Substitutions in a minibinder against a Holliday junction-specific endonuclease

The target is a Holliday junction-specific endonuclease from Lachnospiraceae: MSNPGKRFEEDFKSSIDNNENWVYRLRDNAASFSGGTNTRFASTNICDFLIFNNKYRTLYLAELKSTKGSSIPYTMIKDNQITGLSEAGKHNVIPCFFFNFREKNNATYFMIIDDFINMKCALDKKSFNTQDLEKYGAISVSCNIKRTRYRYDIETLIKQIHI

The starting design is a minibinder of 66 residues: MKFFYFPDSGGIIIIHVEDKLLVLVFDEKTGKLVLVAEEPAPEDTSDDEIIELGREAVREYREERR

The site centres on target strands bearing aromatic Trp22, Tyr24 and Phe52 and aliphatic Leu50, Leu59, Leu61 and Val93. Polar target residues, including Arg40, Asn45, Asn54 and Arg57, accompany them. The binder meets this surface with its strands and loops.

All structures and outcomes here are computed, and none comes from an assay. Each candidate is made by substitution in the template, the best binder so far, and is compared with it.

Is the Phe26Trp variant predicted to bind the target more strongly?

Prediction: Yes, it appears to bind more strongly, and it becomes the template. On the binder's third strand, tryptophan lies against target Phe52, Asn54 and Arg57, as phenylalanine does. Its larger ring may cover this partly polar patch more fully. The gain comes although binder Glu28 loses its salt bridge to target Arg57, and binder Phe3 its contact with target Ala88.

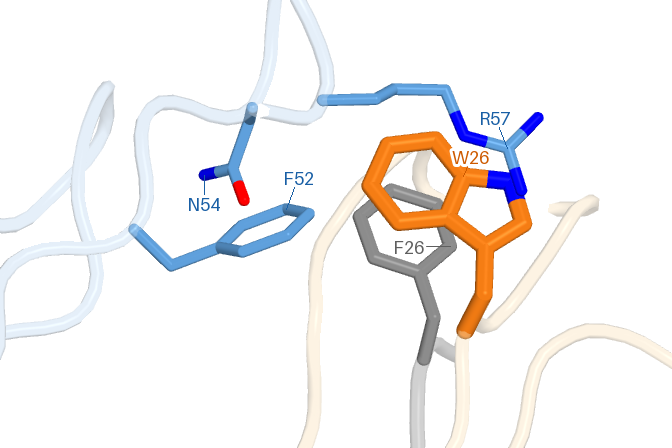
Phe26Trp, with the old side chain in gray, the new one in orange, and target Phe52, Asn54 and Arg57 in blue. Only one of the repeated predictions is pictured each time, with dashes for its possible hydrogen bonds; only those that persist from model to model count as bonds in the text.

Could Pro42Glu cost the binder some of its grip on the target?

Prediction: Yes, the modelled grip loosens, so proline stays. Neither residue makes a lasting target contact from this loop, so contacts do not explain the loss. Proline restricts the backbone and may help hold the loop's shape.

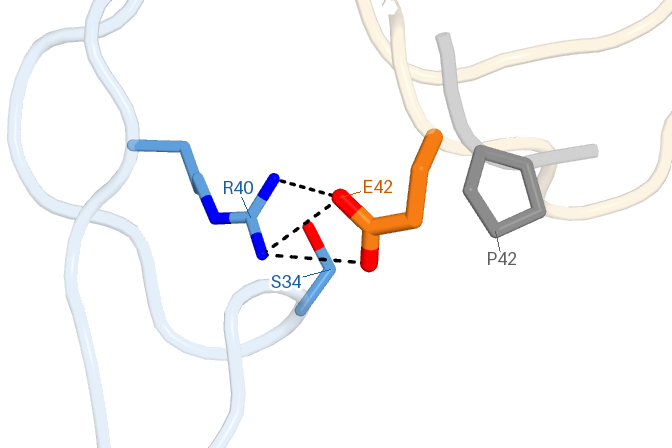
Pro42Glu, shown with target Ser34 and Arg40.

Is binding gained or reduced with Phe3Val?

Prediction: Gained, by a large computed margin, and valine is carried forward. Phenylalanine on the binder's first strand touches target Leu59, Leu61 and His91. Valine keeps the Leu59 contact and forms a backbone hydrogen bond to target Lys90. Nearby, binder Tyr5 now meets target Phe52 and hydrogen-bonds to the backbone of target Arg57. A smaller, beta-branched side chain suits a strand and plausibly lets this one settle closer.

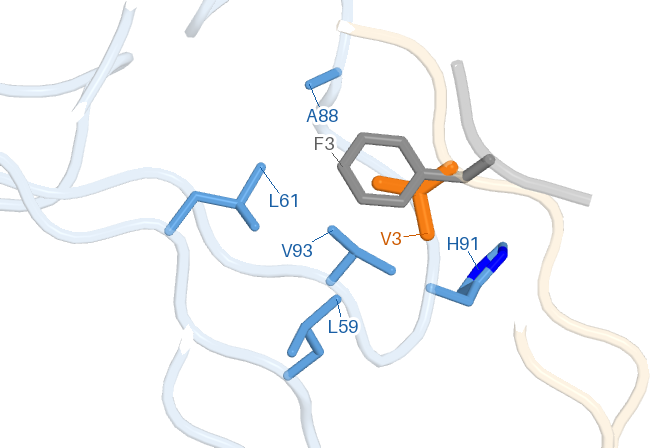
Phe3Val among target Leu59, Leu61, Ala88, His91 and Val93.

Does the Tyr5Gln variant bind the target more tightly than the template does?

Prediction: No, it is expected to bind about as tightly, and the template keeps tyrosine. Glutamine gives up this first-strand position's contacts with target Phe52, Asn92 and the Arg57 backbone, and hydrogen-bonds to the backbone of target His91 instead. Binder Leu35 also picks up target Trp22, so gains and losses may balance.

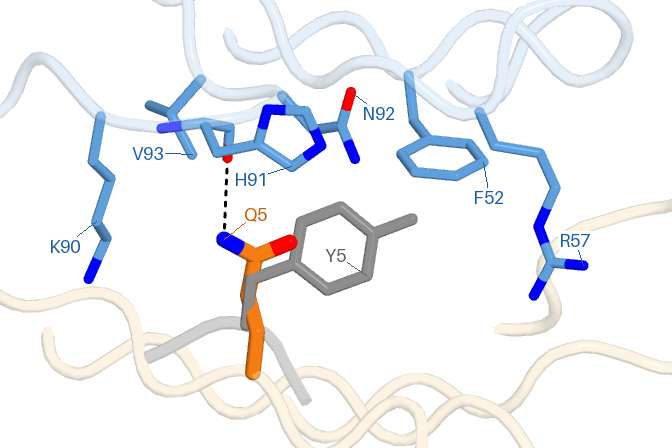
Tyr5Gln with target Phe52, Arg57, His91 and Asn92.

Is the Leu22Phe variant predicted to bind the target more strongly?

Prediction: No, it appears to bind far more weakly and is set aside. Leucine on the binder's third strand rests against target Tyr24. The candidate cannot be placed reliably on the target, so its contacts are unknown. One possibility is that a rigid ring fits poorly where leucine sits.

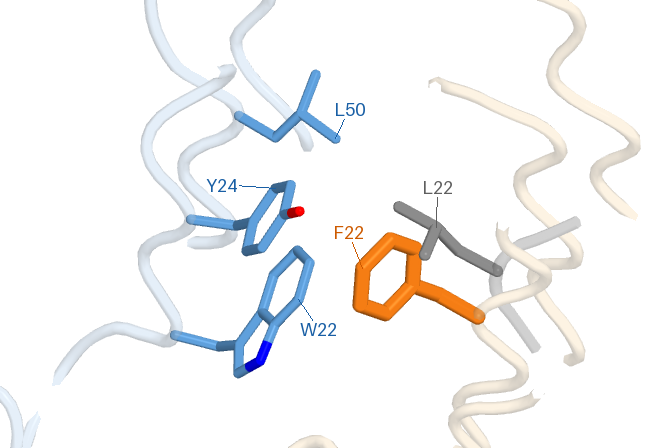
Leu22Phe with target Trp22, Tyr24 and Leu50.

Could Met1Thr cost the binder some of its grip?

Prediction: Yes, the computed grip loosens, and methionine stays. At the binder's N-terminus, methionine reaches target Ile46, Leu50 and Leu61, whereas threonine meets target Leu26. The binder shifts, gaining some packing but losing the hydrogen bonds from its Val3 and Tyr5 to target Lys90 and Arg57. A long, flexible nonpolar side chain seems to anchor this end.

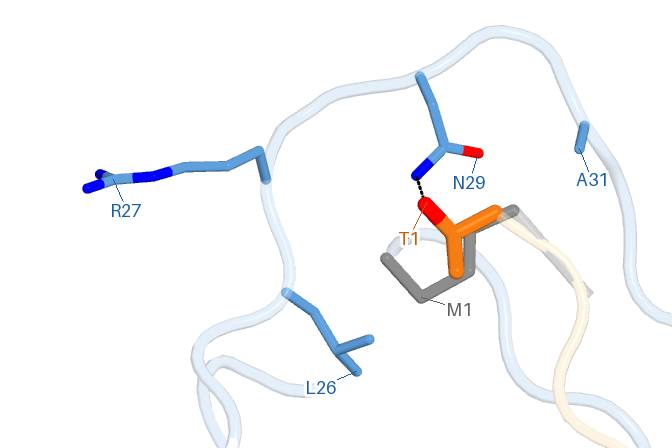
Met1Thr, with the old binder laid onto the new pose, near target Leu26, Arg27, Asn29 and Ala31.

Is binding gained or reduced with Asp19Ser?

Prediction: Neither; modelled binding is essentially unchanged, and the template stands. In this comparison neither aspartate nor serine engages the target consistently from this binder loop, which may be why the charge matters little. Binder Leu35 gains contact with target Trp22 without evident benefit.

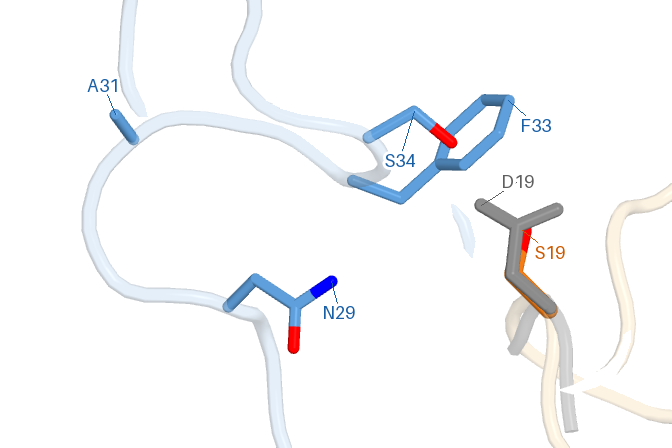
Asp19Ser with target Asn29, Ala31, Phe33 and Ser34.

Does the Val3Phe/Leu22His variant bind more tightly than the template does?

Prediction: No, it is expected to bind far less tightly, and neither substitution is kept. Phenylalanine touches target Leu61 in place of valine's contacts with target Leu59 and Lys90. Histidine, more polar than leucine, only grazes target Tyr24. The binder moves, and its Val17 and Glu18 come away from target Leu26. Earlier candidates cast suspicion on both substitutions, but their shares of this loss cannot be separated.

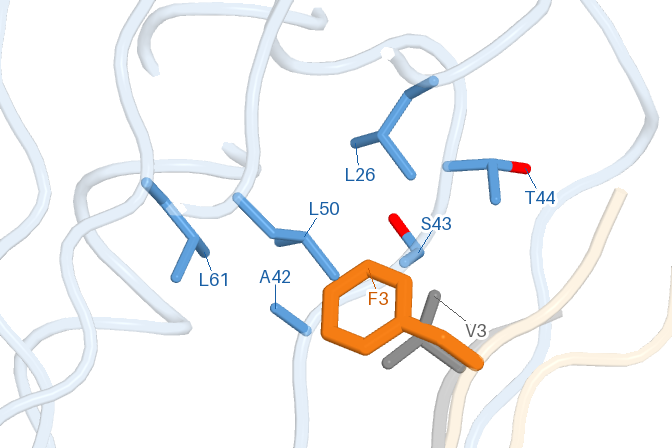
Val3Phe, with the old binder laid onto the new pose, near target Leu26, Thr44, Leu50 and Leu61.

Is the Ile15Leu variant predicted to bind the target more strongly?

Prediction: No, it appears to bind far more weakly, so isoleucine remains. Either side chain, on the binder's second strand, merely brushes target Leu50 and Leu59, leaving the loss unexplained by contacts. Isoleucine's beta branch may support the strand or the binder's own packing.

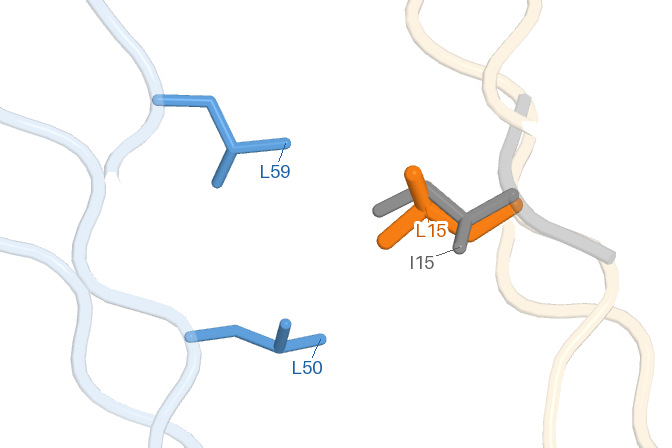
Ile15Leu beside target Leu50 and Leu59.

Could Leu24Arg cost the binder some of its grip on the target?

Prediction: Yes, the modelled grip loosens, and leucine is retained. Arginine still lies against target Trp22 from the binder's third strand, but the binder sits differently. Its Met1 trades target Ile46 and Leu50 for Leu26, and its Val3 trades target Leu59 for Leu50. A long, charged side chain on this nonpolar face probably disturbs the wider fit.

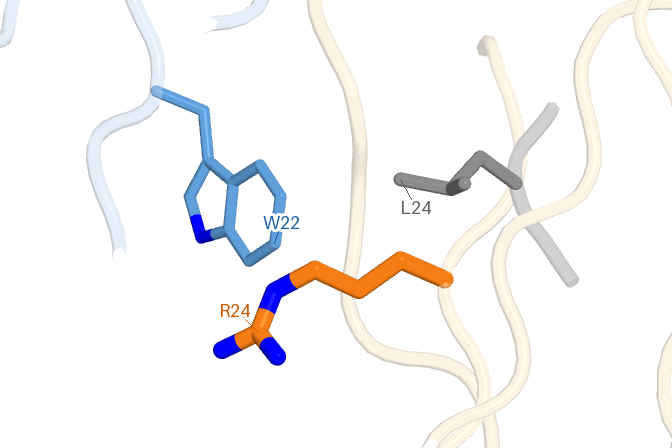
Leu24Arg beside target Trp22.

Is binding gained or reduced with Met1Val/Glu38Met?

Prediction: Reduced, by a large computed margin, and the pair is dropped. Valine keeps target Ile46 and Leu61 and adds Ala88, but misses Leu50. On the binder's fourth strand, Met38 still touches target Tyr24 but lacks glutamate's hydrogen bond to it. Binder Glu18 also loses a hydrogen bond to target Asn45. The shorter reach, the lost polar contacts, or both could be responsible.

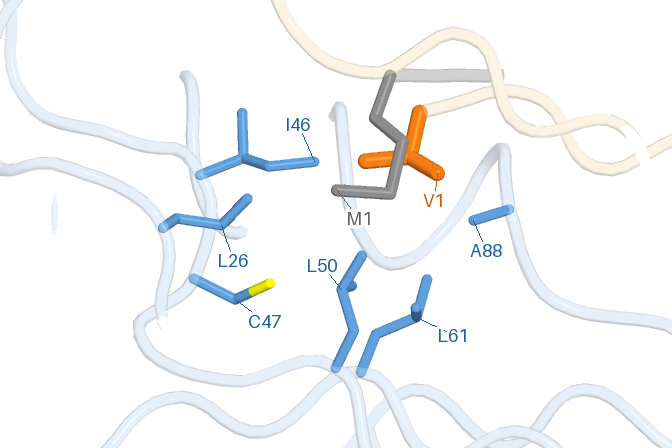
Met1Val among target Ile46, Leu50, Leu61 and Ala88.

Does the Glu18Gln/Leu33Met variant bind more tightly than the template does?

Prediction: Yes, it is expected to bind more tightly, and both substitutions enter the template. Gln18, in a binder loop, sheds a negative charge while preserving contacts with target Leu26 and Asn45 and hydrogen bonds to Asn45 and the Arg27 backbone. On the fourth strand, Met33 keeps target Phe52, leaves Trp22 and makes a backbone hydrogen bond to Asn54. Binder Leu35 takes up target Trp22, and binder Tyr5 adds target Val93. Neither substitution is tested alone, so the credit belongs to the pair.

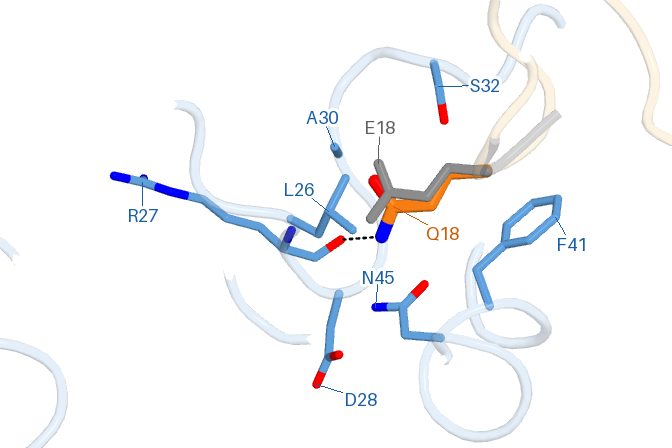
Glu18Gln with target Leu26, Arg27, Asp28 and Asn45.

Is the Asp19Gly variant predicted to bind the target more strongly?

Prediction: No, it appears comparable, and aspartate stays. In the present template, binder Asp19 forms a salt bridge with target Arg40, while glycine has no stable target partner. Together with the serine result, this suggests that the charge adds little, as is common where water competes for a salt bridge.

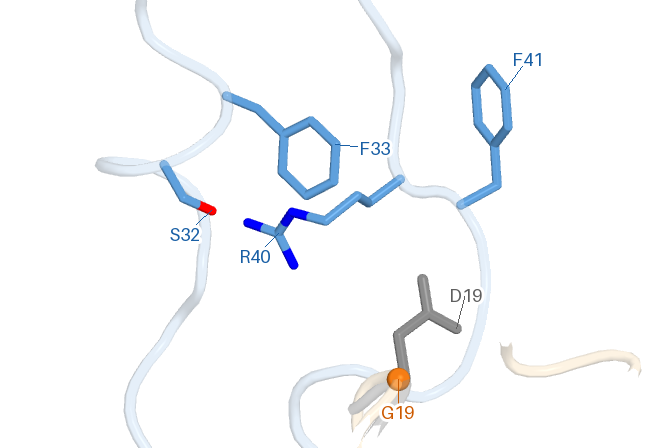
Asp19Gly with target Ser32, Phe33, Arg40 and Phe41.

Could Leu24Glu/Glu43Arg cost the binder some of its grip?

Prediction: Yes, the computed grip loosens greatly, and the candidate is discarded. Binder Glu24 still touches target Trp22, while loop position 43 has no persistent target contact before or after. A carboxylate is a poor substitute for leucine against an aromatic ring, and the Leu24Arg result also points to position 24, though an indirect effect of Glu43Arg cannot be excluded.

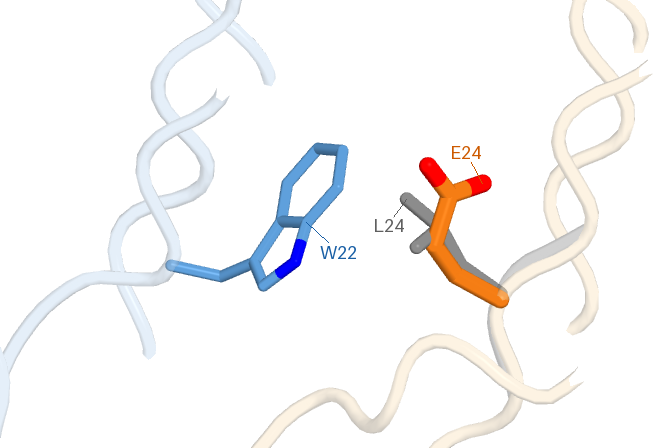
Leu24Glu beside target Trp22.

Is binding gained or reduced with Glu60Lys?

Prediction: Neither; modelled binding is about the same, and glutamate is kept. This position on the binder's helix makes no regular contact with the target in either form, which probably explains why reversing its charge is tolerated.

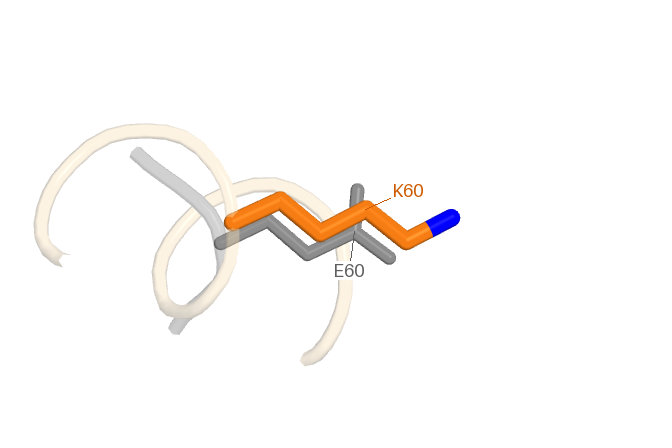
Glu60Lys, with no target residue close enough to be drawn.

Does the Val3Ile/Tyr5Asn variant bind more tightly than the template does?

Prediction: No, it is expected to bind about as tightly, so the template is unchanged. Isoleucine keeps target Val93, exchanges Leu59 for Leu61 and His91, and moves the backbone hydrogen bond from target Lys90 to His91. Asparagine replaces tyrosine's contacts with a hydrogen bond to the target His91 backbone, much as glutamine does. Binder Ile13 gains target Leu59. The first strand seems to have alternative arrangements of similar worth.

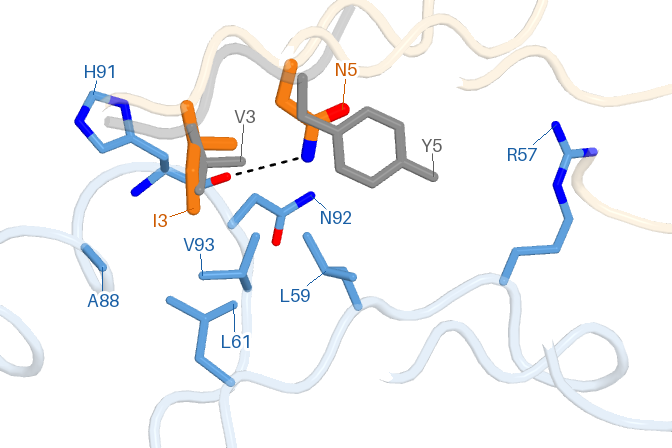
Val3Ile/Tyr5Asn with target Arg57, Leu59, Leu61, His91, Asn92 and Val93.

Is the Ile13Val variant predicted to bind the target more strongly?

Prediction: No, it appears comparable and is not adopted. Isoleucine on the binder's second strand rests on target Phe52, whereas the shorter valine only skims Phe52 and Leu59. Binder Ile15 now settles against target Leu59, perhaps making up the difference.

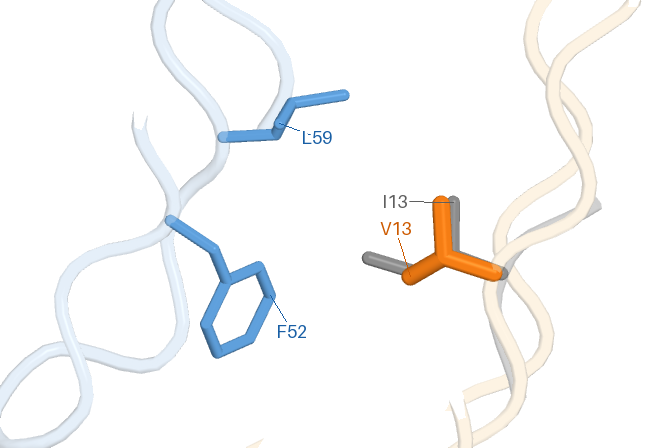
Ile13Val beside target Phe52 and Leu59.

The best design overall carries Phe3Val/Glu18Gln/Phe26Trp/Leu33Met. It is predicted to bind far better than the starting design, and its interface is modelled with confidence.

Its sequence is: MKVFYFPDSGGIIIIHVQDKLLVLVWDEKTGKMVLVAEEPAPEDTSDDEIIELGREAVREYREERR

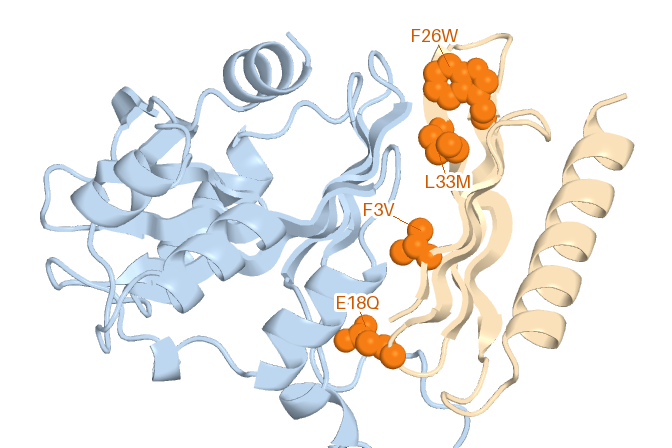
The whole final complex, with the target in pale blue, the binder in pale orange, and side chains that differ from the start as orange spheres.

What does this target want from a binder?

The predictions favor strands whose nonpolar side chains are closely sized to the site. On the binder, that means a long methionine at position 1 for target Ile46, Leu50 and Leu61, a compact beta-branched residue at 3 for target Leu59 and Val93, and tryptophan at 26 for target Phe52, Asn54 and Arg57. They favor leucines at 22 and 24, facing target Tyr24 and Trp22, and isoleucine at 15 despite its light contact. Binder Gln18 and Met33 are favored together, and the hydrogen bond from binder Glu38 to target Tyr24 may be worth keeping, though it is never tested alone.

Binder positions 5, 13, 19 and 60 tolerate the substitutions tried. The predictions argue against rings at 3 or 22, charge at 24, short side chains at 1, leucine at 15 and glutamate in place of Pro42.